# Stepwise mutation of an antibody Fv against a Sphingopyxis DksA/TraR protein

The surface covered by the antibody was a helical face of a zinc finger DksA/TraR C4-type domain-containing protein from Sphingopyxis. It combined exposed aliphatic side chains with acidic and basic groups.

Target sequence: MHNLSEIRAGLVARLDRLAAQVERLESQQRVPLDDDSGEQAIEREDDETIDAQQSAAAAEMKAVRLAIARLDAGHYGLCTACGIPIDAARLEAVPHAAHCIECEREFGGG

Starting design: VH: EVQLVESGGGLVQPGGSLRLSCAASGFTVSDDYMHWVRKAPGKGLEWVARILLEVGSIRYADSVKGRFTISADTSKNTAYLQMNSLRAEDTAVYYCSRDPITRFPGLDYWGQGTLVTVSS VL: DIQMTQSPSSLSASVGDRVTITCRASQDIGDELAWYQEKPGKAPKLLIYSDTSLESGVPSRFSGSRSGTDFTLTISSLQPEDFATYYCQQGFITRFTFGQGTKVEIK

Predicted structure:
């Protein structure tokens, strides 16, 4: 069981790791496109994949920031949809989880 | 009340060095992102660097990477920008600013700025 | 880096006019956009964060909106103190970028 100070430090470290991931993806995008339309199409496809990876990282960064805000407000570990405590094993695996497993299934595709 | 006060600007020759300070009050510099942003004469705002001291996270703009070093000292509640190998294009008003980690991005408090002039 | 294309570069308007300033991102940045006001001789002031959230103490005549990668700052009824240069800024990724700025002049 981690105290709140340790949980917060882990969330902040996760935020930094995500930011570093985004920076690595940005450096891959800096190569100039050439005039060959075939190579431009290939580079555009790589750009779309990198954009999707950046968007996924940004969404997780937002979720981590919101988890830090909940922790600072004294609400860490409560489902934002129903208010019930989130299972400890779920928070250990996903420290930034905002929903209990029941509410998360309602947002899932299945 | 949150306040940020920059100091250390001045006139320096190309290739020279200068250290800027940003004294903070009303919050702890290690808890939020601290940024440096500059505004060159006749130009817009340009982000320079950021630090989150709590985890040692530092980022620089490409234009200053390898020449500038951002740091912070919690005992003095102060952020710093060490500027080496200065060039004429580094001439600007330099601002420090705070970016709360919980609602990033948003530079919510700014100092009044300190002028750096790089001229031979 | 993510390019932020801000328009117009300048505009003139009368007190009471509705003013809009547009900022276009070169890629999807979600809601990771802020707006700032800069007056001569003063530091920039945060107006809007997270594309639509009004900073504390900022008059309600300021508002932000988004359509895809197009972001708009609106001043619903221009006041004399609103003469300033306005900047958008993306913070989607680790290296921030600002738009070029829009100078609003009062007729």
């Amino acid at each position: 069981m981690h105290n709140l100070s340790e949980i917060r430090a882990g969330l902040v470290a996760r935020l930094d790791r995500l930011a570093a991931q985004v920076e690595r993806l940005e450096s891959q995008q800096r190569v100039p496109l050439d005039d060959d339309s075939g190579e431009q199409a290939i580079e555009r496809e790589d750009d779309e994949t990198i954009d999707a990876q950046q968007s996924a990282a940004a969404a997780e960064m937002k979720a981590v920031r919101l988890a830090i805000a909940r922790l600072d407000a004294g609400h860490y570990g409560l489902c934002t949809a129903c208010g019930i405590p989130i299972d400890a094993a779920r928070l250990e695996a996903v420290p930034h989880a905002a929903h209990c497993i029941e509410c998360e299934r309602e947002f899932g595709g299945g | 009340e949150v306040q940020l006060v920059e100091s250390g600007g001045g006139l320096v020759q190309p290739g020279g060095s200068l250290r800027l300070s940003c004294a903070a009050s009303g919050f702890t510099v290690s808890d939020d992102y601290m940024h440096w942003v500059r505004k060159a004469p006749g130009k817009g705002l340009e982000w320079v660097a950021r630090i989150l001291l709590e985890v040692g996270s530092i980022r620089y703009a490409d234009s200053v990477k390898g020449r500038f070093t951002i740091s912070a000292d919690t005992s003095k509640n102060t952020a710093y920008l060490q500027m080496n190998s200065l060039r004429a294009e580094d001439t600007a008003v330099y601002y420090c600013s705070r970016d709360p980690i919980t609602r990033f991005p948003g530079l919510d408090y700014w100092g009044q700025g300190t002028l750096v002039t790089v001229s031979s | 880096d993510i390019q932020m294309t801000q328009s117009p570069s300048s505009l003139s308007a009368s007190v009471g006019d509705r003013v809009t300033i547009t900022c276009r991102a070169s890629q999807d940045i979600g809601d990771e956009l802020a707006w700032y006001q800069e007056k001569p001789g003063k530091a920039p002031k945060l107006l809007i964060y997270s594309d639509t959230s009004l900073e504390s103490g900022v008059p309600s005549r300021f508002s932000g909106s988004r359509s895809g990668t197009d972001f708009t700052l609106t001043i619903s009824s221009l006041q004399p103190e609103d003469f300033a240069t306005y900047y958008c800024q993306q913070g989607f990724i680790t290296r921030f970028t600002f738009g070029q700025g829009t100078k609003v002049e009062i007729k």

All structures and outcomes came from computational prediction, and no change in binding was tested experimentally. Numbering runs sequentially along each chain, without an antibody numbering scheme. Binder residues carry the label VH or VL, and unlabelled residues belong to the target.

In the starting model, VH covered the hydrophobic residues V12, L15 and I68 and formed salt bridges with R8, D16, E23 and R30. VL lay against V22 and Q54 and paired with the charges of E23, E26, K62 and R65. Each step was made on the incumbent, the best design up to that point, and compared with it.

## 1. VH position 57

The mutation S to M at position 57 of VH, in CDR-H2, was predicted to be very harmful. The serine had rested against D16 and hydrogen-bonded to it, whereas the variant could not be placed reliably on the target. Methionine has no hydroxyl to offer a carboxylate, and its length may have crowded the site. The starting design remained the incumbent.

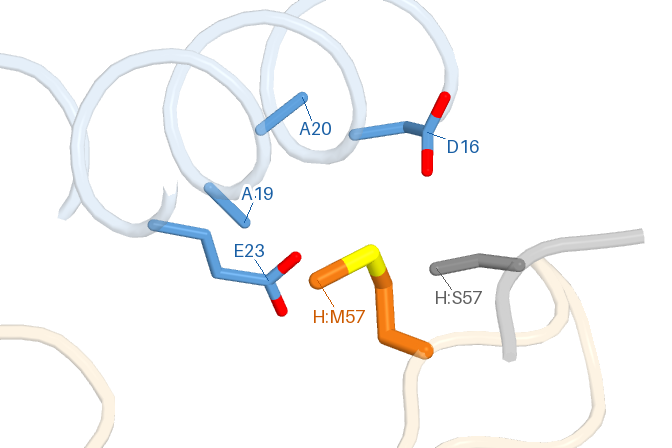
VH S to M at position 57 near D16, A19, A20 and E23, with the old side chain in gray, the new one in orange and target residues in blue. Here and below, any dashes link polar atoms that lie close in one sampled model; only those that persist from model to model count as bonds in the text.

## 2. VL position 27

With Q to E at position 27 of VL, in CDR-L1, the design scored far below the incumbent. The glutamine had formed a hydrogen bond with Q54, and the variant had no dependable binding geometry. Glutamate keeps the shape but cannot donate a hydrogen bond, and its charge may have been unwelcome near acidic residues such as D51. The mutation was discarded.

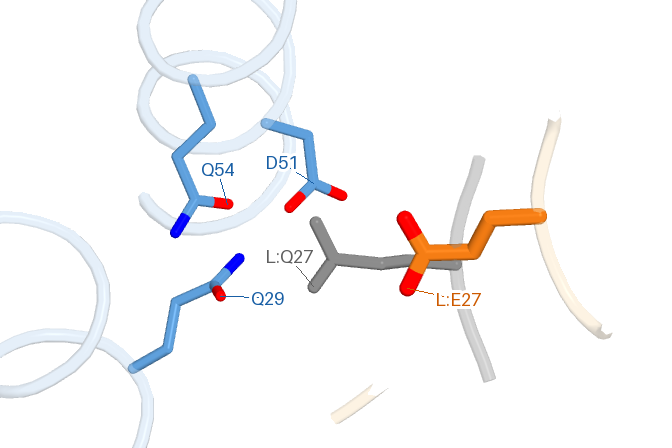
VL Q to E at position 27, shown with Q29, D51 and Q54.

## 3. VH position 99 and VL position 94

This step combined D to E at position 99 of VH with T to S at position 94 of VL, and the modelled interaction got stronger. In CDR-H3, the aspartate had made no lasting target contact, but the longer glutamate formed a salt bridge with R65. In CDR-L3, the threonine had leaned on A19, while the serine only grazed V22.

The pose also shifted. VH P100 gained a backbone hydrogen bond to R65, VH R59 paired with E26, and VH E54 exchanged its salt bridge with R8 for contact with V12. VL E32 lost R65, and VH I101 lost V12. The added reach toward R65 was a plausible source of the gain, although neither mutation was tested alone. Both were carried forward.

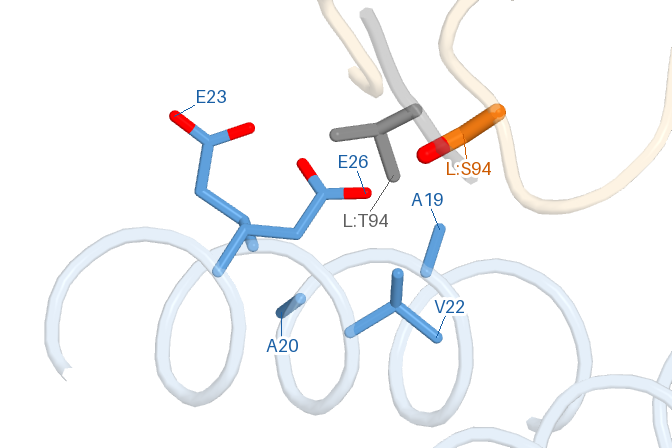
VL T to S at position 94, shown with A19, A20, V22, E23 and E26.

## 4. VH positions 33, 52 and 104

Three VH mutations, Y to F at position 33, L to H at position 52 and F to Y at position 104, made the design much less likely to bind, by the model. In the incumbent, VH Y33 of CDR-H1 lay against R65, VH L52 brushed V12, and VH F104 contacted K62, R65 and L66. The variant's placement was uncertain. Each mutation altered polarity at a contact, but their effects could not be separated, and none was kept.

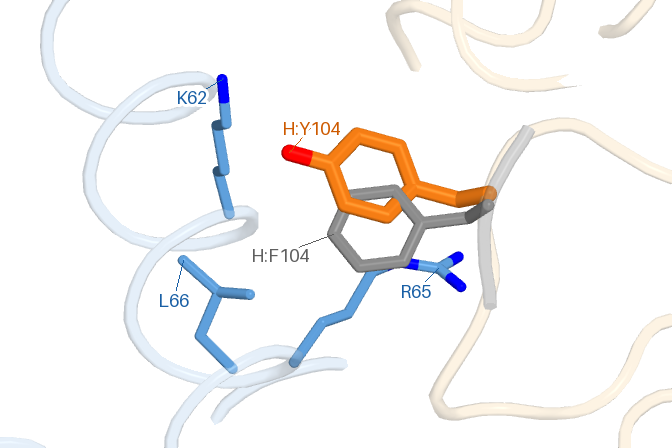
VH F to Y at position 104, shown with K62, R65 and L66.

## 5. VH position 59

Changing R to S at position 59 of VH, in CDR-H2, greatly weakened the modelled interaction. The arginine had formed salt bridges with E23 and E26, and without it no convincing complex emerged. A short, neutral serine could presumably neither reach these glutamates nor offset their charge. The arginine was retained.

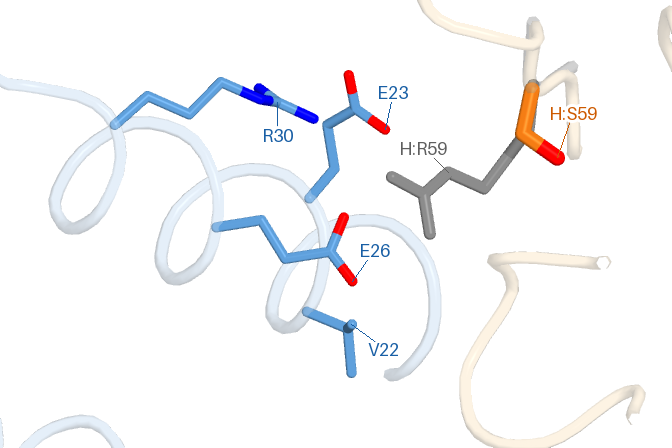
VH R to S at position 59, overlaid on the incumbent's pose with V22, E23, E26 and R30.

## 6. VH positions 100 and 101

The pairing of P to E at position 100 and I to E at position 101, both in VH, scored far below the incumbent. Both original residues had hydrogen-bonded to R65 through the backbone, and the isoleucine had also covered L15 and I68. The variant was not docked with confidence. Burying a carboxylate against aliphatic side chains is costly, which may have contributed, as may the loss of proline's rigidity. Both mutations were dropped.

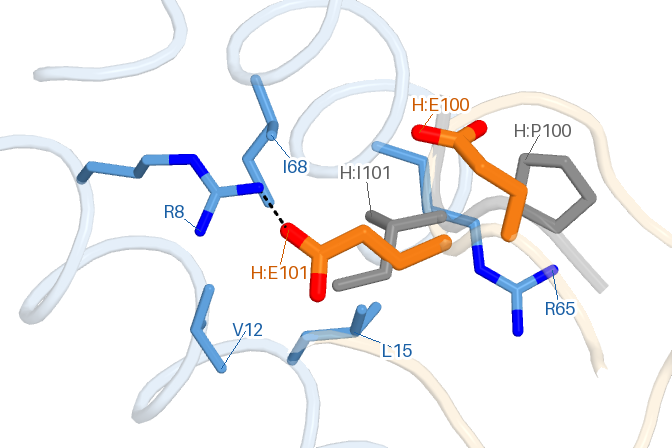
VH P to E at position 100 and I to E at position 101, shown with R8, V12, L15, R65 and I68.

## 7. VH position 57

The mutation S to G at position 57 of VH was predicted to be harmful. In this incumbent the serine made only light contact with D16 and A19, and the glycine retained a faint contact with D16. So small a difference did not readily explain the outcome, although glycine may have loosened the loop. Taken with step 1, it suggested that a small polar side chain suited the site, and the serine stayed.

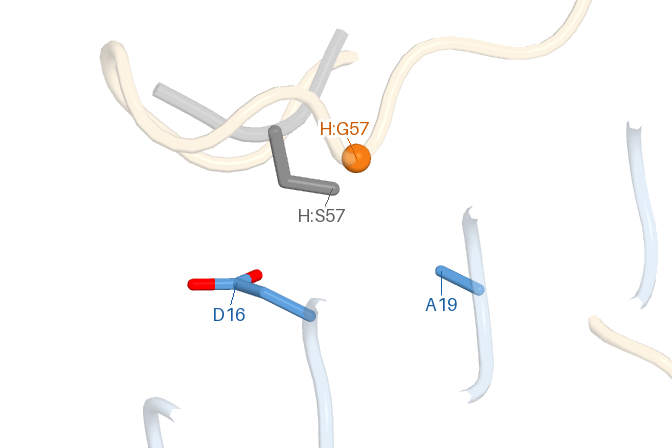
VH S to G at position 57, shown with D16 and A19.

## 8. VH positions 33, 100 and 101

VH received Y to N at position 33, P to I at position 100 and I to S at position 101, and the modelled interaction became far weaker. The original residues had all engaged R65, with VH I101 also lying on L15 and I68. No reliable arrangement was found for the variant. As in step 6, a polar residue replaced the isoleucine over a hydrophobic patch, but the accompanying mutations prevented assigning the loss to it. The incumbent was unchanged.

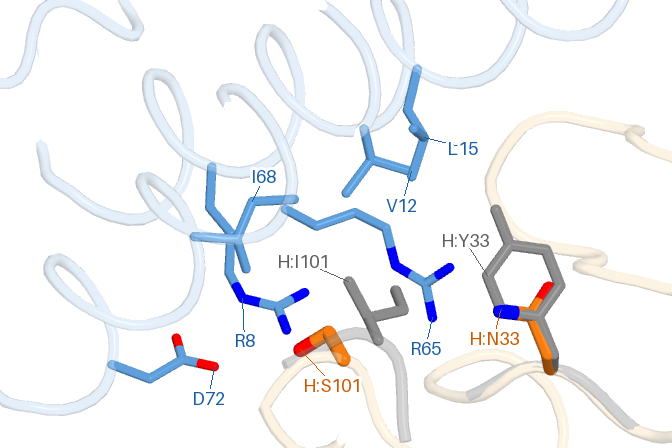
VH Y to N at position 33 and I to S at position 101, overlaid on the incumbent's pose with R8, V12, L15, R65, I68 and D72.

## 9. VH position 102

With T to V at position 102 of VH, in CDR-H3, binding was much less likely, by the model. The threonine had sat against I68 and A69, whereas the valine variant lacked a well-defined pose. Those contacts did not explain the result, since valine is similar in size and should suit nonpolar neighbours. The hydroxyl may have supported the loop's shape or favored the polar surroundings near D72. Threonine was kept.

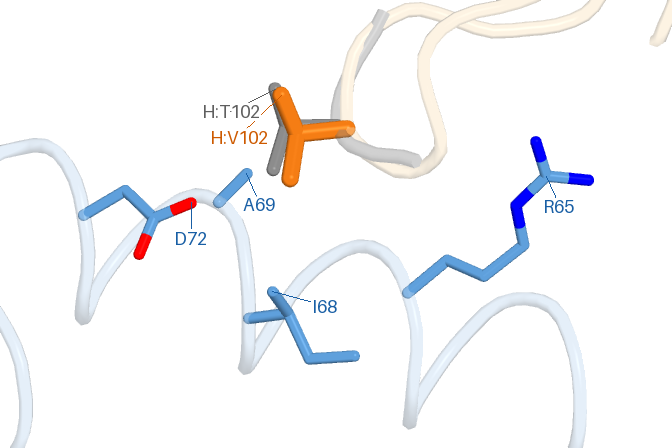
VH T to V at position 102, shown with R65, I68, A69 and D72.

## 10. VH position 54

The variant carrying E to L at position 54 of VH, in CDR-H2, scored below the incumbent. Both side chains lay against V12, so the contacts gave no direct explanation. Glutamate may have offered a useful attraction to nearby R8, its salt-bridge partner in the starting model, which leucine could not supply. The mutation was not adopted.

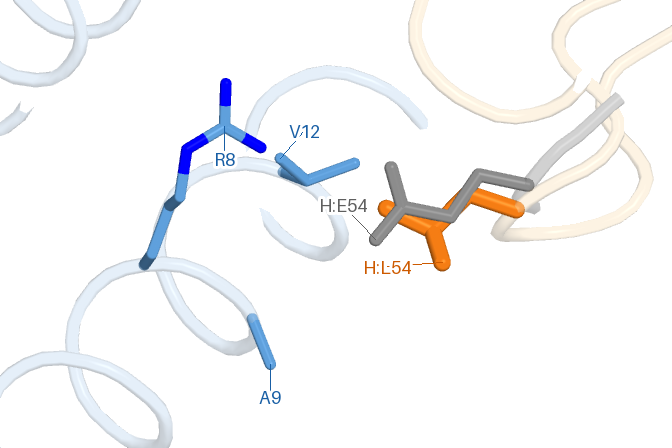
VH E to L at position 54, shown with R8, A9 and V12.

## 11. VH position 59

Introducing R to W at position 59 of VH was predicted to be strongly harmful. The arginine that had paired with E23 and E26 was removed, and the model no longer settled on a trustworthy complex. Because both small serine and bulky tryptophan fared poorly, positive charge seemed more important here than volume. The incumbent stood.

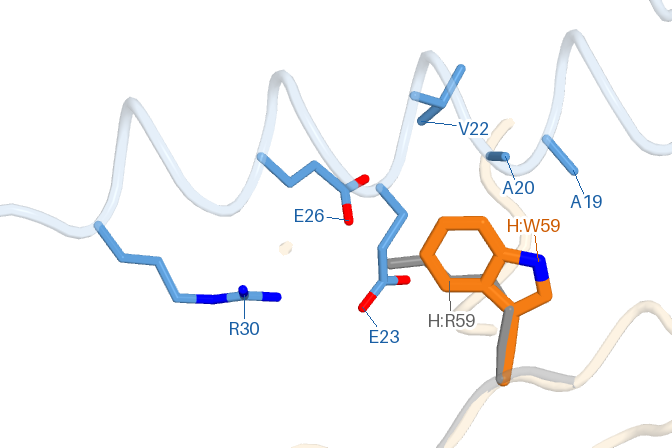
VH R to W at position 59, overlaid on the incumbent's pose with A19, A20, V22, E23, E26 and R30.

## 12. VH position 55 and VL position 93

Together, V to I at position 55 of VH and I to E at position 93 of VL weakened the modelled interaction sharply. VH V55 had fitted against V12 and D16, and VL I93 against V22 and A58. The variant's position on the target was unresolved. Extra bulk in CDR-H2 or a charge at a nonpolar CDR-L3 contact could each have been responsible. Neither mutation was carried forward.

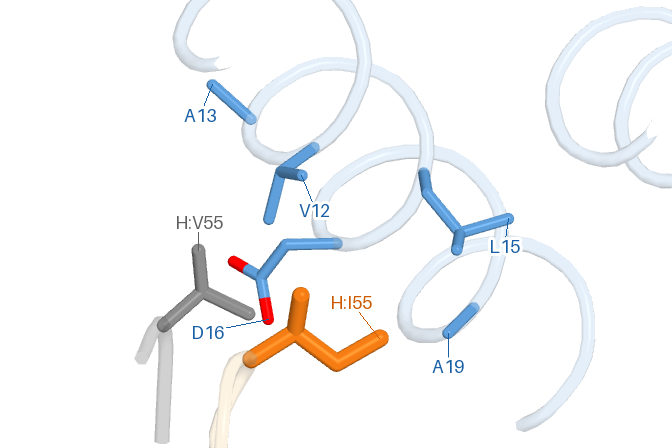
VH V to I at position 55, shown with V12, A13, L15, D16 and A19.

## 13. VH position 99

The mutation E to R at position 99 of VH left the design scoring far below the incumbent. It removed the glutamate that had paired with R65, and no credible docking remained. Facing one arginine with another probably turned attraction into repulsion, consistent with a role for the salt bridge gained in step 3. The glutamate was retained.

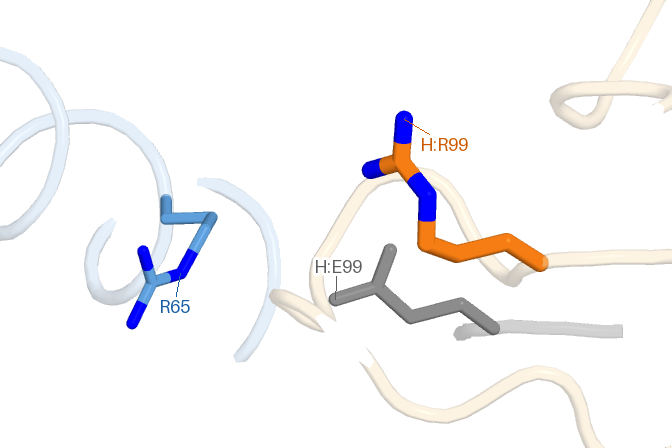
VH E to R at position 99, shown with R65.

## 14. VH position 104

Changing F to L at position 104 of VH, in CDR-H3, was predicted to be helpful. The phenylalanine had contacted K62, R65 and L66, whereas the leucine rested only on K62. The pose shifted, giving VH R103 a backbone hydrogen bond to R65, bringing VH P105 against R65 and restoring the salt bridge between VH E54 and R8.

In exchange, VH R59 lost E26, VH I101 lost its hydrogen bond to R65, and VL I93 left A58. The smaller hydrophobic side chain may have let the loop settle more favorably around R65. This variant became the incumbent.

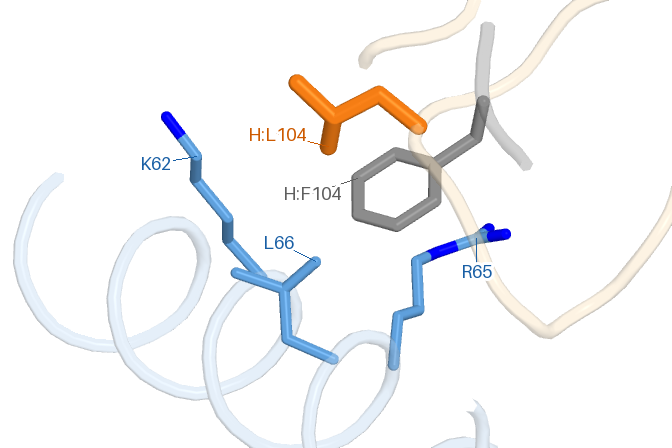
VH F to L at position 104, shown with K62, R65 and L66.

## 15. VH position 100 and VL positions 27 and 91

The combination of P to A at position 100 of VH with Q to Y at position 27 and G to T at position 91 of VL made binding more likely, by the model. VH A100 preserved the backbone hydrogen bond to R65, and VL position 91 had no persistent target contact before or after. VL Q27 had by now been hydrogen-bonded to Q29, while the tyrosine lay across E26, Q29 and Q54 and hydrogen-bonded to both glutamines.

Elsewhere, VL F92 left A58, and VL D1 lost both a backbone hydrogen bond and a like-charge approach to E26. Tyrosine offered a broad, neutral surface and a hydrogen-bond donor, unlike the glutamate of step 2, but its contribution was not isolated. All three mutations were carried forward.

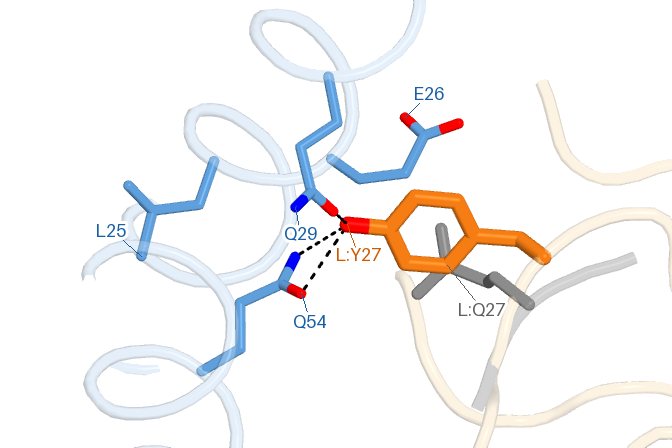
VL Q to Y at position 27, shown with L25, E26, Q29 and Q54.

## 16. VH position 104 and VL position 93

With L to E at position 104 of VH and I to S at position 93 of VL, the modelled interaction got weaker. The leucine had rested on K62, but the glutamate only skimmed K62 and R65, forming no salt bridge. The isoleucine had covered V22 and E26, while the serine made no stable contact. New contacts with E23, through packing by VH R59 and a hydrogen bond from VL S94, apparently did not make up for the lost nonpolar surface. Neither mutation was kept.

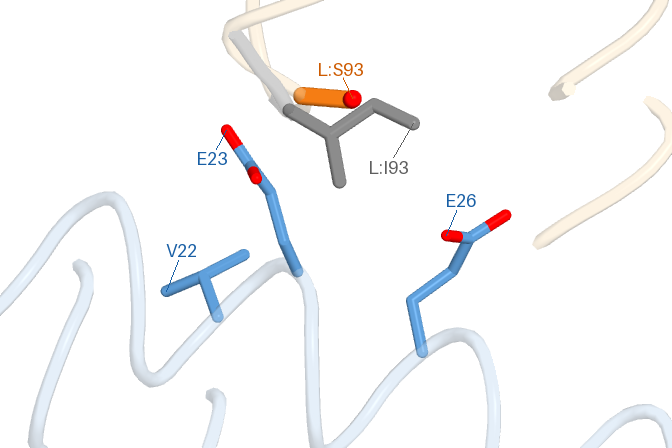
VL I to S at position 93, shown with V22, E23 and E26.

## The final design

The best design was the incumbent from step 15, which scored far above the start and had a confidently predicted interface. It carried VH E99, A100 and L104 together with VL Y27, T91 and S94.

Final sequence: VH: EVQLVESGGGLVQPGGSLRLSCAASGFTVSDDYMHWVRKAPGKGLEWVARILLEVGSIRYADSVKGRFTISADTSKNTAYLQMNSLRAEDTAVYYCSREAITRLPGLDYWGQGTLVTVSS VL: DIQMTQSPSSLSASVGDRVTITCRASYDIGDELAWYQEKPGKAPKLLIYSDTSLESGVPSRFSGSRSGTDFTLTISSLQPEDFATYYCQQTFISRFTFGQGTKVEIK

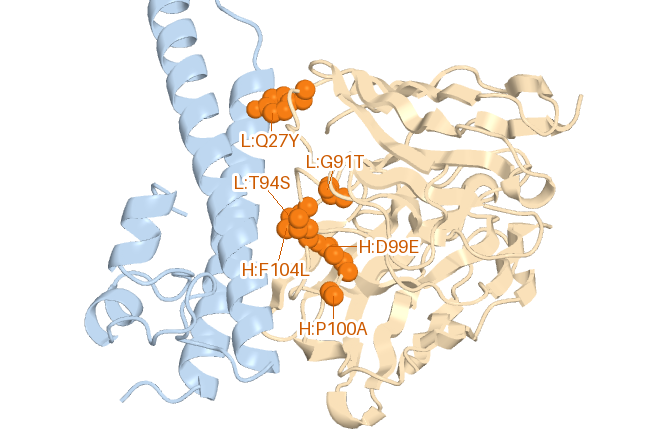
The final complex, with the target in pale blue, the binder in pale orange and side chains differing from the start as orange spheres.

## What the predictions favored on this target

The predictions favored a CDR-H3 fitted around R65, with glutamate at VH position 99 and backbone hydrogen bonds from VH positions 100 and 103. Other complementary charges included VH R59 at E23, VH E54 at R8, VH R50 at D16 and VL D31 at K62, although the last two were never varied.

Aliphatic side chains suited the remaining packing sites: VH I101 on V12, L15 and I68, VH V55 on V12, VH L104 on K62, and VL I93 on V22. Small hydroxyl-bearing residues were preferred at VH positions 57 and 102, and a neutral hydrogen-bond donor suited VL position 27, facing Q29 and Q54.

The changes to avoid, by the model, were a positive charge at VH position 99, loss of the charge at VH position 54 or 59, and an acid at VL position 27. Polar replacements at VH positions 101 and 104 or VL position 93 also appeared unfavorable, though they were tested only alongside other mutations.